The target was UDP-4-amino-4,6-dideoxy-N-acetyl-beta-L-altrosamine N-acetyltransferase from Sphingomonas. Its site combined an exposed strand edge with neighbouring helices, forming a largely hydrophobic surface bordered by charged residues.

Target sequence: MREEDRARVLLWRNAPEVRRYMYDQDEIGLDQHRRWFAAVEADAKRHALIAETLAGPIGFVNIAELHPGVASWGFYVVPGSPQGTGALLGDAALRHAFDVLRLHKLCGEALACNERSVRFHARLGFRDEGTLRAHRLVDGVYRDVRCFGLLAEEWRARQ

The starting design was a 64-residue minibinder: MIRLRQKVKIKGRTFYIYVYSSPEEKNKNGKALIYVISENEVIYFSPNSSLKEILEFLRKKVSQ

Predicted structure:
């Protein structure tokens, strides 16, 4: 990841509308951010991707292998992006996961209170795989986490 | 059209891998969906290429 990309992703990560649904809602400092990306770039099982159009960057995608052929995902859209940008980013990330990374399964999770993310996963074809009760400490409260999975065969059947 | 960009390092050399989100999308060459940029070179890959295949090619290239 280029230095200018790191600065952009840090700005996106620290925007209030992105932070409110992150497990760690505090602002992330520059040194912490640099260390995180250095670790990702050194790890063959982790993929940090910038999503771009002709007009410029539109978001960031992280795909991290949990087990052989099974990965978790997450992404941020550039704050203030047009409606529908998340769907475009999500579609691109799924294609990358299944066609380029050749994954068997992609896993997602969201705070249960993040209704937008829960509905977004459903729209992309993820199946509900349960709830982790009081799983994450967020803003002083232990919150439920909804879990989702999408198999490569399920994604391909929808194409 | 959306393109995803990933940085990889192979034996100390930096490569940028670009993948367009749809096989129907066409870019500079009208047919290239996956390409790799290094310091002074552009390498095009089949749209059916996996990351593993791309990395294997790049590893061999660096060893020459």

All structures and binding outcomes described here came from computation, and none was measured experimentally.

In the starting model, binder R3 and R5 paired backbone to backbone with target E52 and I50. Binder I2 rested against target I58, L88 and A92, and binder L4 against target L49, A51 and H96. Binder V19, S21 and P23 lay along the target helix bearing R95 and H96, while binder N48, S50 and L51 met target V100 to R102. Each variant was made from, and compared with, the best design so far.

V19S/S21A/P23E was predicted to be strongly deleterious. Binder V19 had covered target H96 and V100, while binder S21 and P23 had contacted target R95. The variant could not be placed reliably, so loss of nonpolar contact along this helix was only a possible explanation.

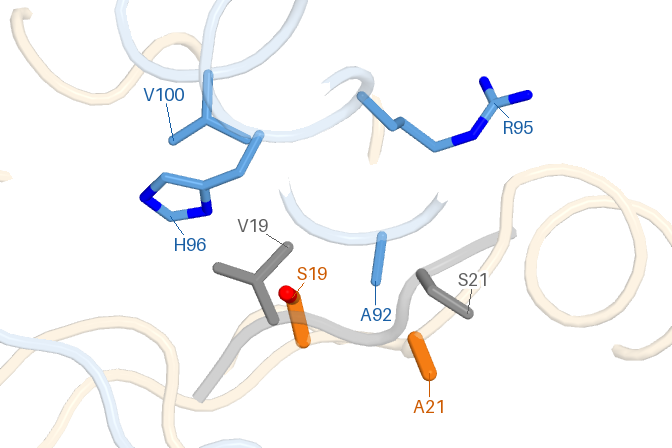
Binder S21A and V19S are laid onto the earlier pose, with old side chains gray, new ones orange, and target A92, R95, H96 and V100 blue. Throughout, dashed lines are the polar contacts of just the one model drawn; the text goes by what most predictions agree on, which may be fewer bonds.

Q6E/P23V was predicted to be neutral and was not kept. Glutamate, similar in shape to glutamine, preserved the hydrogen bond to target H47 and the packing against H47 and L49. Binder V23 only grazed target R95, suggesting that the proline's closer contact had contributed little.

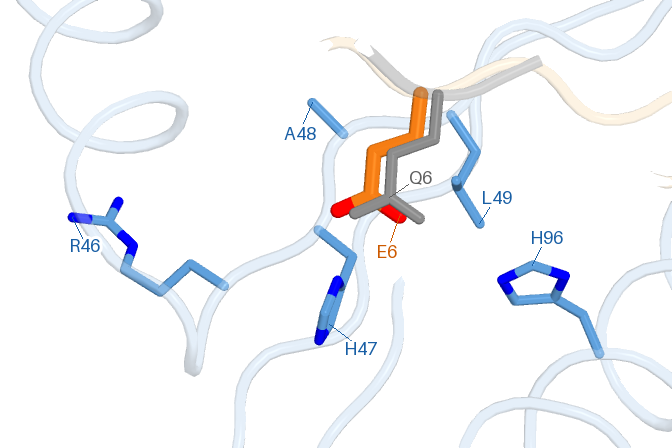
Binder Q6E is shown with target H47, L49 and H96.

With S21Y/S22D/A32L, predicted affinity rose, and this became the best design so far. Binder S21 had touched target A92 and made a backbone hydrogen bond to R95. The larger tyrosine packed against target R95 and H96 and hydrogen-bonded to the side chain and backbone of H96. The binder shifted, moving its P23 from target R95 to L88. Binder D22 and L32 made little or no contact, so the tyrosine was the likeliest contributor, although it was not tested alone.

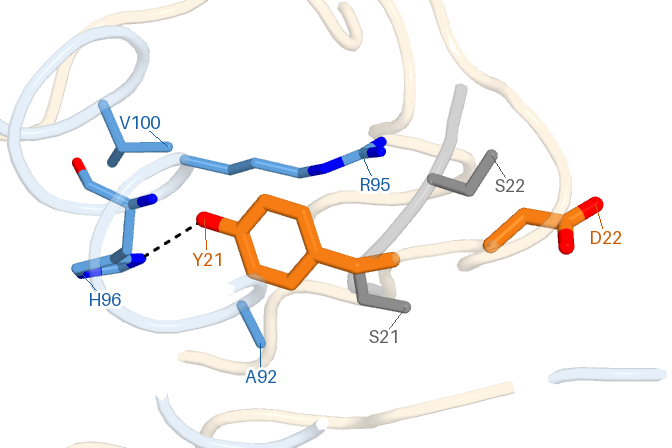
Binder S21Y and S22D are shown with target A92, R95 and H96, with the old binder laid onto the new pose.

M1D/I2W/S50Y made predicted binding much weaker. Binder position 1 stayed peripheral, W2 reached beyond target L88 and A92 to A51, T53, I58 and L89, and binder Y50 added a hydrogen bond to target R102. However, the pose moved, and target H96 lost its packing with binder V19 and its backbone hydrogen bond with binder Y21. The added bulk may have displaced more useful contacts.

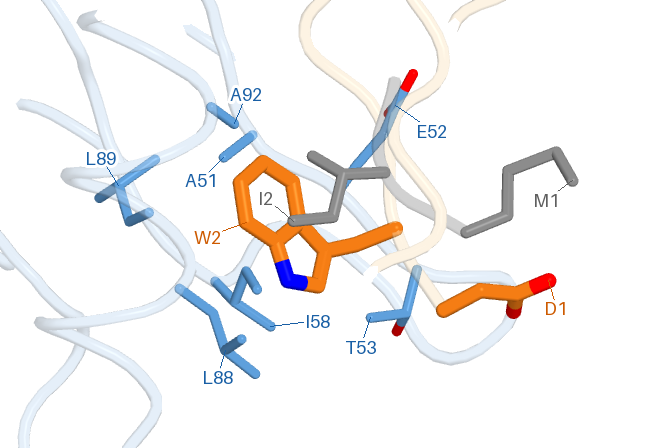
Binder I2W and M1D are shown with target T53, I58, L88 and A92.

For L4K/K9N, predicted affinity fell sharply. Binder L4 had nestled against target A51 and H96, whereas binder K9 had scarcely reached target E41. No dependable pose emerged, plausibly because the new lysine brought a charge into a sheltered, mostly nonpolar spot.

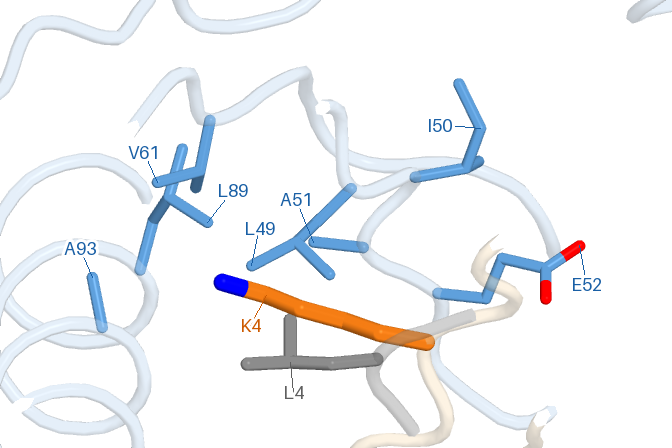
Binder L4K is laid onto the earlier pose beside target L49, A51 and A93.

S50K/L55G was predicted to be very harmful. Like the serine, binder K50 lay against target R102, but it now brought positive charges together. Binder position 55 had no lasting target contact before or after, though glycine there could have destabilized the binder's helix.

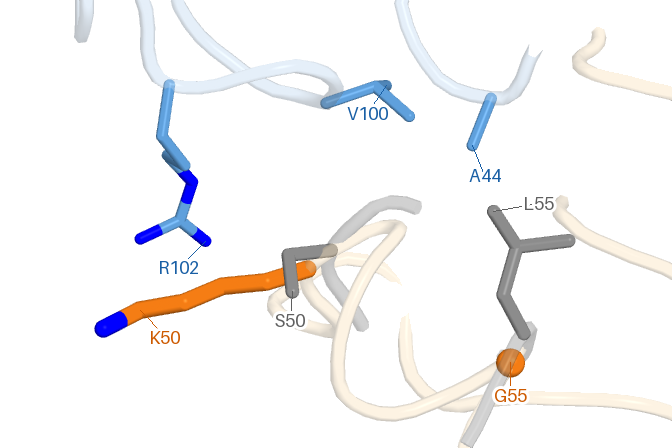
Binder S50K and L55G are shown with target A44, V100 and R102.

K7M/K9G/K28R was predicted to be harmless, but was not carried forward. Binder M7 still packed against target E41 without the lysine's salt bridge, suggesting that this charge pair was dispensable. Binder positions 9 and 28 remained at the fringe of target E41 and D99, respectively.

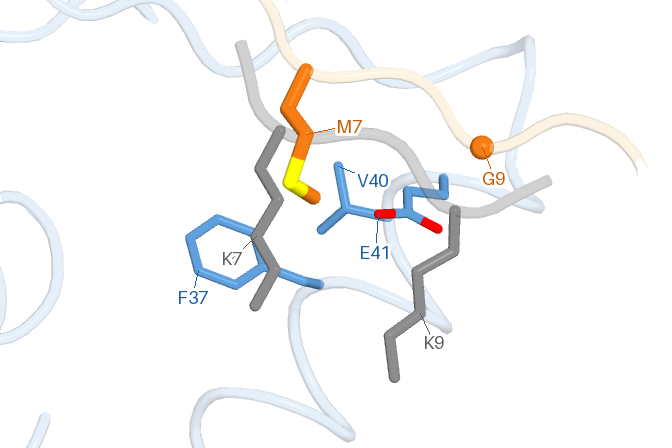
Binder K7M and K9G are shown with target F37, V40 and E41.

K28R/L32Q/I37E increased predicted affinity, and all three changes were kept. Binder E37 formed a salt bridge with target R2, where isoleucine had made no stable contact. Binder R28 settled against target D99, though near the like-charged R102, and binder Q32 brushed target D99 and V100. Since K28R had also appeared in a neutral variant, the new salt bridge seemed the more plausible cause.

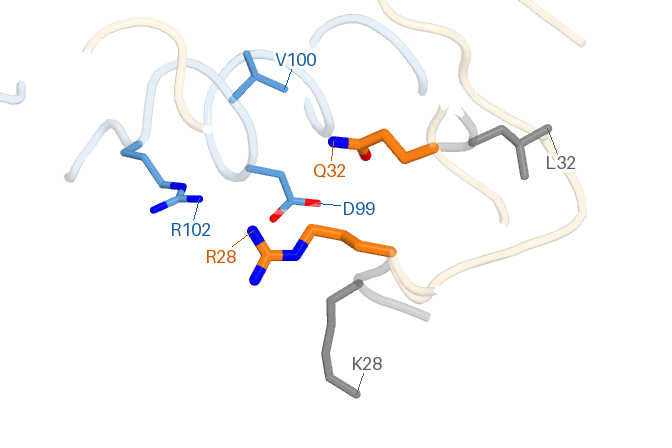
Binder K28R and L32Q are shown with target D99, V100 and R102, with the old binder laid onto the new pose.

After R5L/S49Y, predicted binding was far weaker. Binder R5 had packed against target I50 and formed salt bridges with target D5 and E52, which leucine could not make. Tyrosine might also have crowded target D99, V100 and R102, which binder S49 had only skimmed. Without a trustworthy pose, both explanations remained tentative.

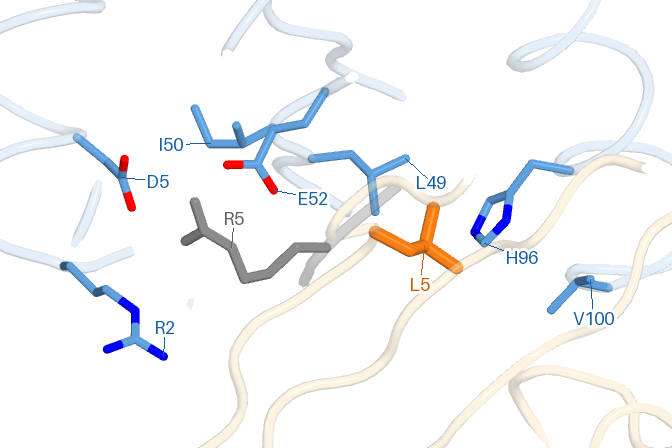
Binder R5L is laid onto the earlier pose beside target D5, I50 and E52.

R3Y/Y18D/Y21F was predicted to be highly deleterious. Binder Y3 kept the backbone pairing with target E52 but exchanged a salt bridge for a hydrogen bond and packing. Binder D18 lost the tyrosine's hydrogen bond to target R2. Binder F21, lacking the hydroxyl, stayed against target R95 but lost A92 and H96. This hinted that a ring alone was insufficient there, although any of the changes could have contributed.

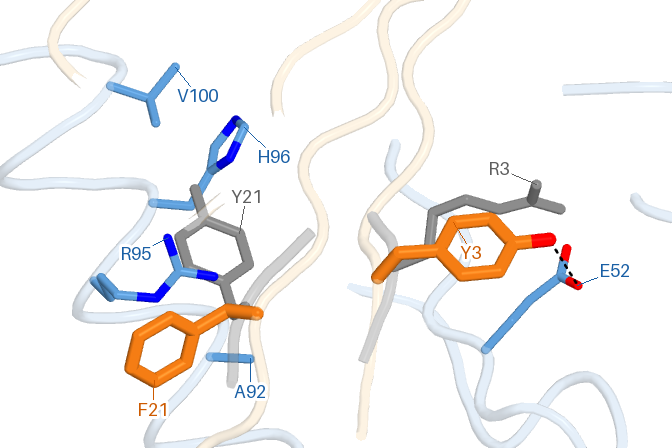
Binder Y21F and R3Y are shown with target E52, R95 and H96.

With R5D/D22Y, predicted affinity decreased greatly. Binder position 5 kept its backbone pairing with target I50, but lost its packing and salt bridges and placed a negative charge beside target D5, probably causing repulsion. Binder position 22 also lost the backbone hydrogen bond it had by then formed with target R95.

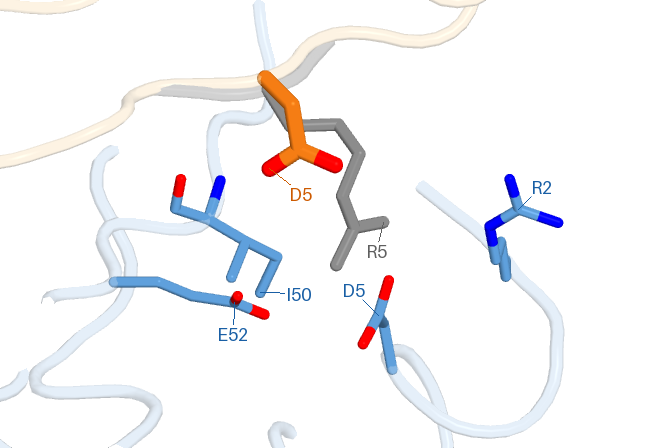
Binder R5D is shown with target R2, D5, I50 and E52.

K7R/V19I/R59E lowered predicted affinity. Binder R7 retained the salt bridge to target E41 but no longer lay against target M1. Binder I19 met target H96 as valine had, and binder E59 lost a faint contact with target A44. These small differences did not clearly explain the result.

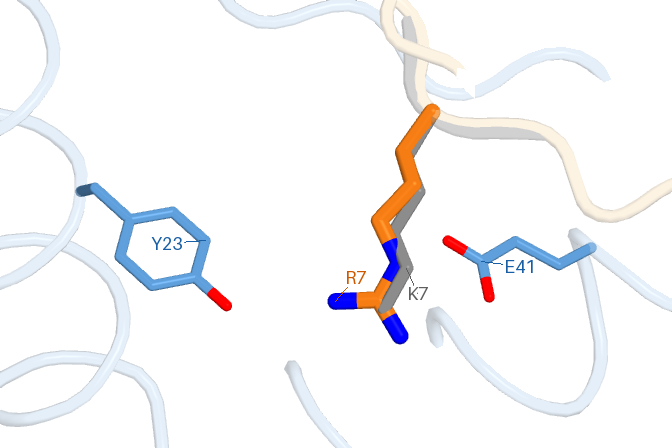
Binder K7R is shown with target Y23 and E41, with the old binder laid onto the new pose.

L4D/Y21W was predicted to be severely harmful. No reliable pose was found, as with the earlier charged replacement of binder L4. Aspartate probably suited the surface at target A51 and H96 poorly, and tryptophan may have been unable to reproduce the tyrosine's hydrogen bonds to target H96.

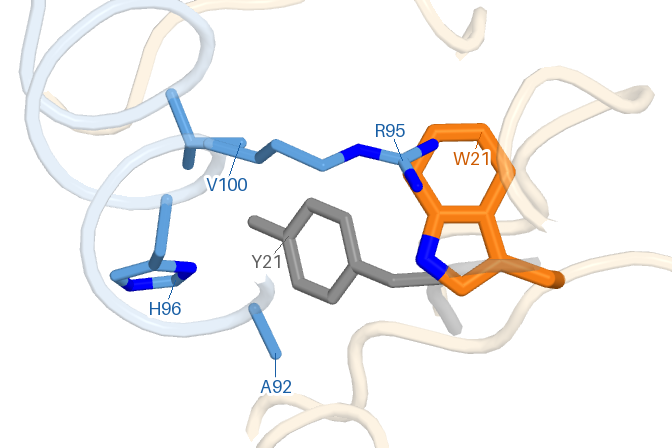
Binder Y21W is laid onto the earlier pose beside target A92, R95 and H96.

For V8Y/S50E, predicted binding was weaker. Binder position 8 went from grazing target E41 to hydrogen-bonding with target H47. Binder E50 stayed against target R102 but formed no salt bridge despite the opposite charges. The contacts offered no clear reason for the decline.

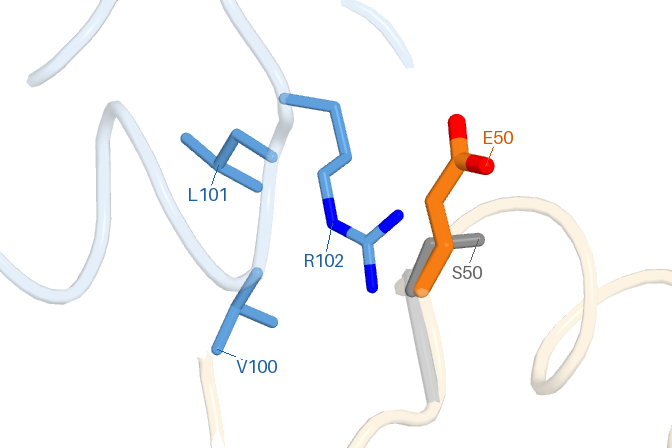
Binder S50E is shown with target V100, L101 and R102.

E25K/R28W was predicted to be beneficial and became the best design so far. Binder position 25 traded a backbone hydrogen bond to target R95 for a hydrogen bond to target Q159. Binder W28 made no persistent contact, giving up the packing on target D99 but removing a positive charge near target R102. Elsewhere, binder L4 and Q32 packed against target L49 and V100, respectively, and binder K31 made a backbone hydrogen bond to target R95. Reduced repulsion or a resettled loop could have explained the gain.

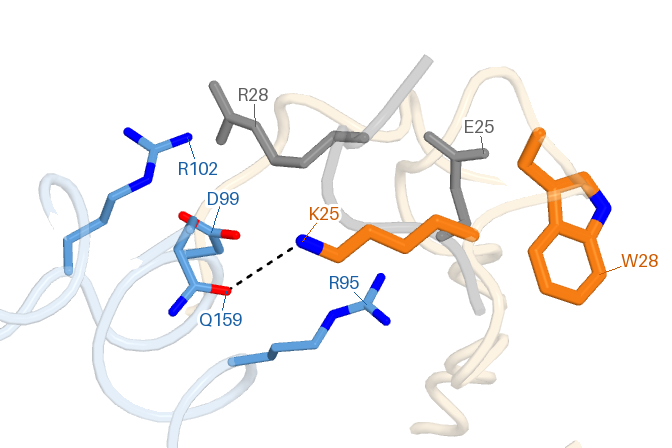
Binder E25K and R28W are shown with target R95, D99, R102 and Q159.

With Y21S/K25E/N27R, predicted affinity fell steeply. Serine lost the tyrosine's packing and hydrogen bonds at target H96 and hardly reached target A92 and R95. Binder E25 lost the link to target Q159, and binder position 27 stayed off the interface. Backbone hydrogen bonds from binder D22 and K31 to target R95 also disappeared, suggesting that the loop had loosened.

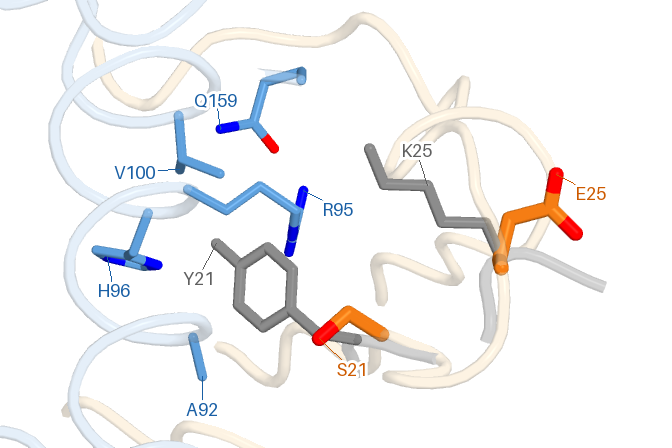
Binder Y21S and K25E are shown with target R95, H96 and Q159.

Y21S/K25D/N29S made predicted binding much weaker too. The same contacts with target H96, Q159 and R95 were lost, while binder position 29 remained uninvolved. The repetition pointed to the changes at binder positions 21 and 25, without separating their effects.

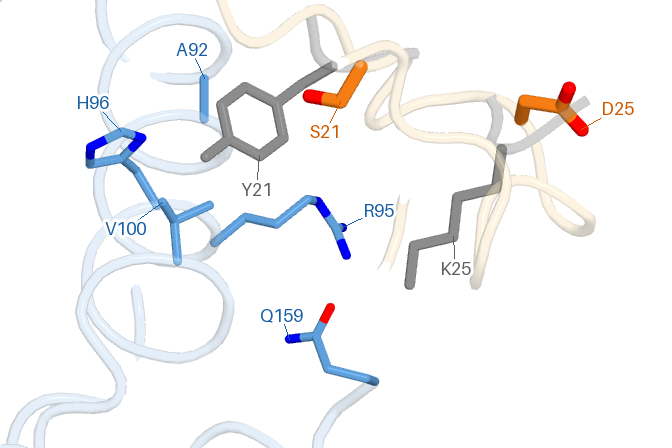
Binder Y21S and K25D are shown with target R95, H96 and Q159.

R5S/P23G was predicted to be deleterious. Binder S5 preserved the backbone pairing with target I50, but lost the packing against it and the salt bridge to target D5. Binder G23 gave up the contact with target L88 and may have made its loop more flexible. Binder Y21 also lost its hydrogen bond to the backbone of target H96.

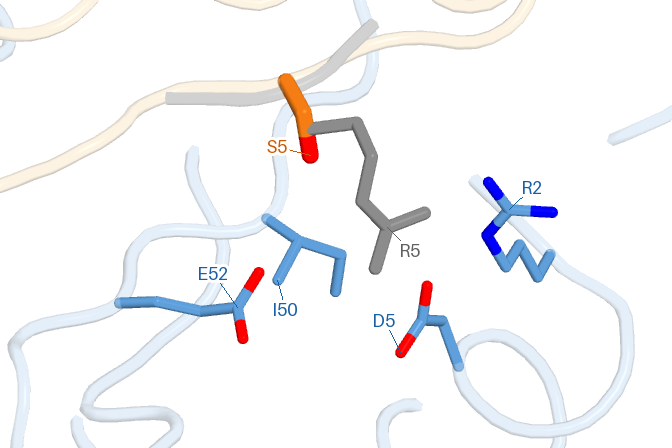
Binder R5S is shown with target R2, D5, I50 and E52.

The best design overall carried S21Y/S22D/E25K/K28W/A32Q/I37E relative to the start, and its predicted binding was much stronger, with a confidently modelled interface.

Final sequence: MIRLRQKVKIKGRTFYIYVYYDPEKKNWNGKQLIYVESENEVIYFSPNSSLKEILEFLRKKVSQ

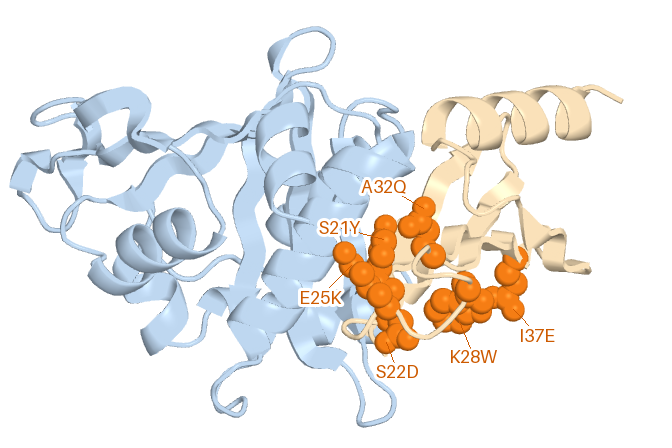
The whole final complex is shown with the target pale blue, the binder pale orange, and side chains that differ from the start as orange spheres.

Overall, the predictions favored a binder strand paired with target I50 and E52, carrying aliphatic side chains at binder positions 2 and 4 and an arginine at position 5 that reached target D5. Along the target helix, they favored tyrosine at binder position 21, combining packing with hydrogen bonds to target H96, followed by a loop whose backbone engaged target R95. At the edges, the preferred design placed binder E37 opposite target R2, binder K25 by target Q159, and the small binder S50 against target R102. Binder positions 6 and 7 tolerated glutamate and methionine, respectively.

Because changes came in groups, these preferences were inferences. The predictions argued against charge at binder position 4, losing the arginine at 5, replacing the tyrosine at 21 even with another aromatic residue, and adding bulk at 2 or 50, where extra contacts did not ensure stronger predicted binding.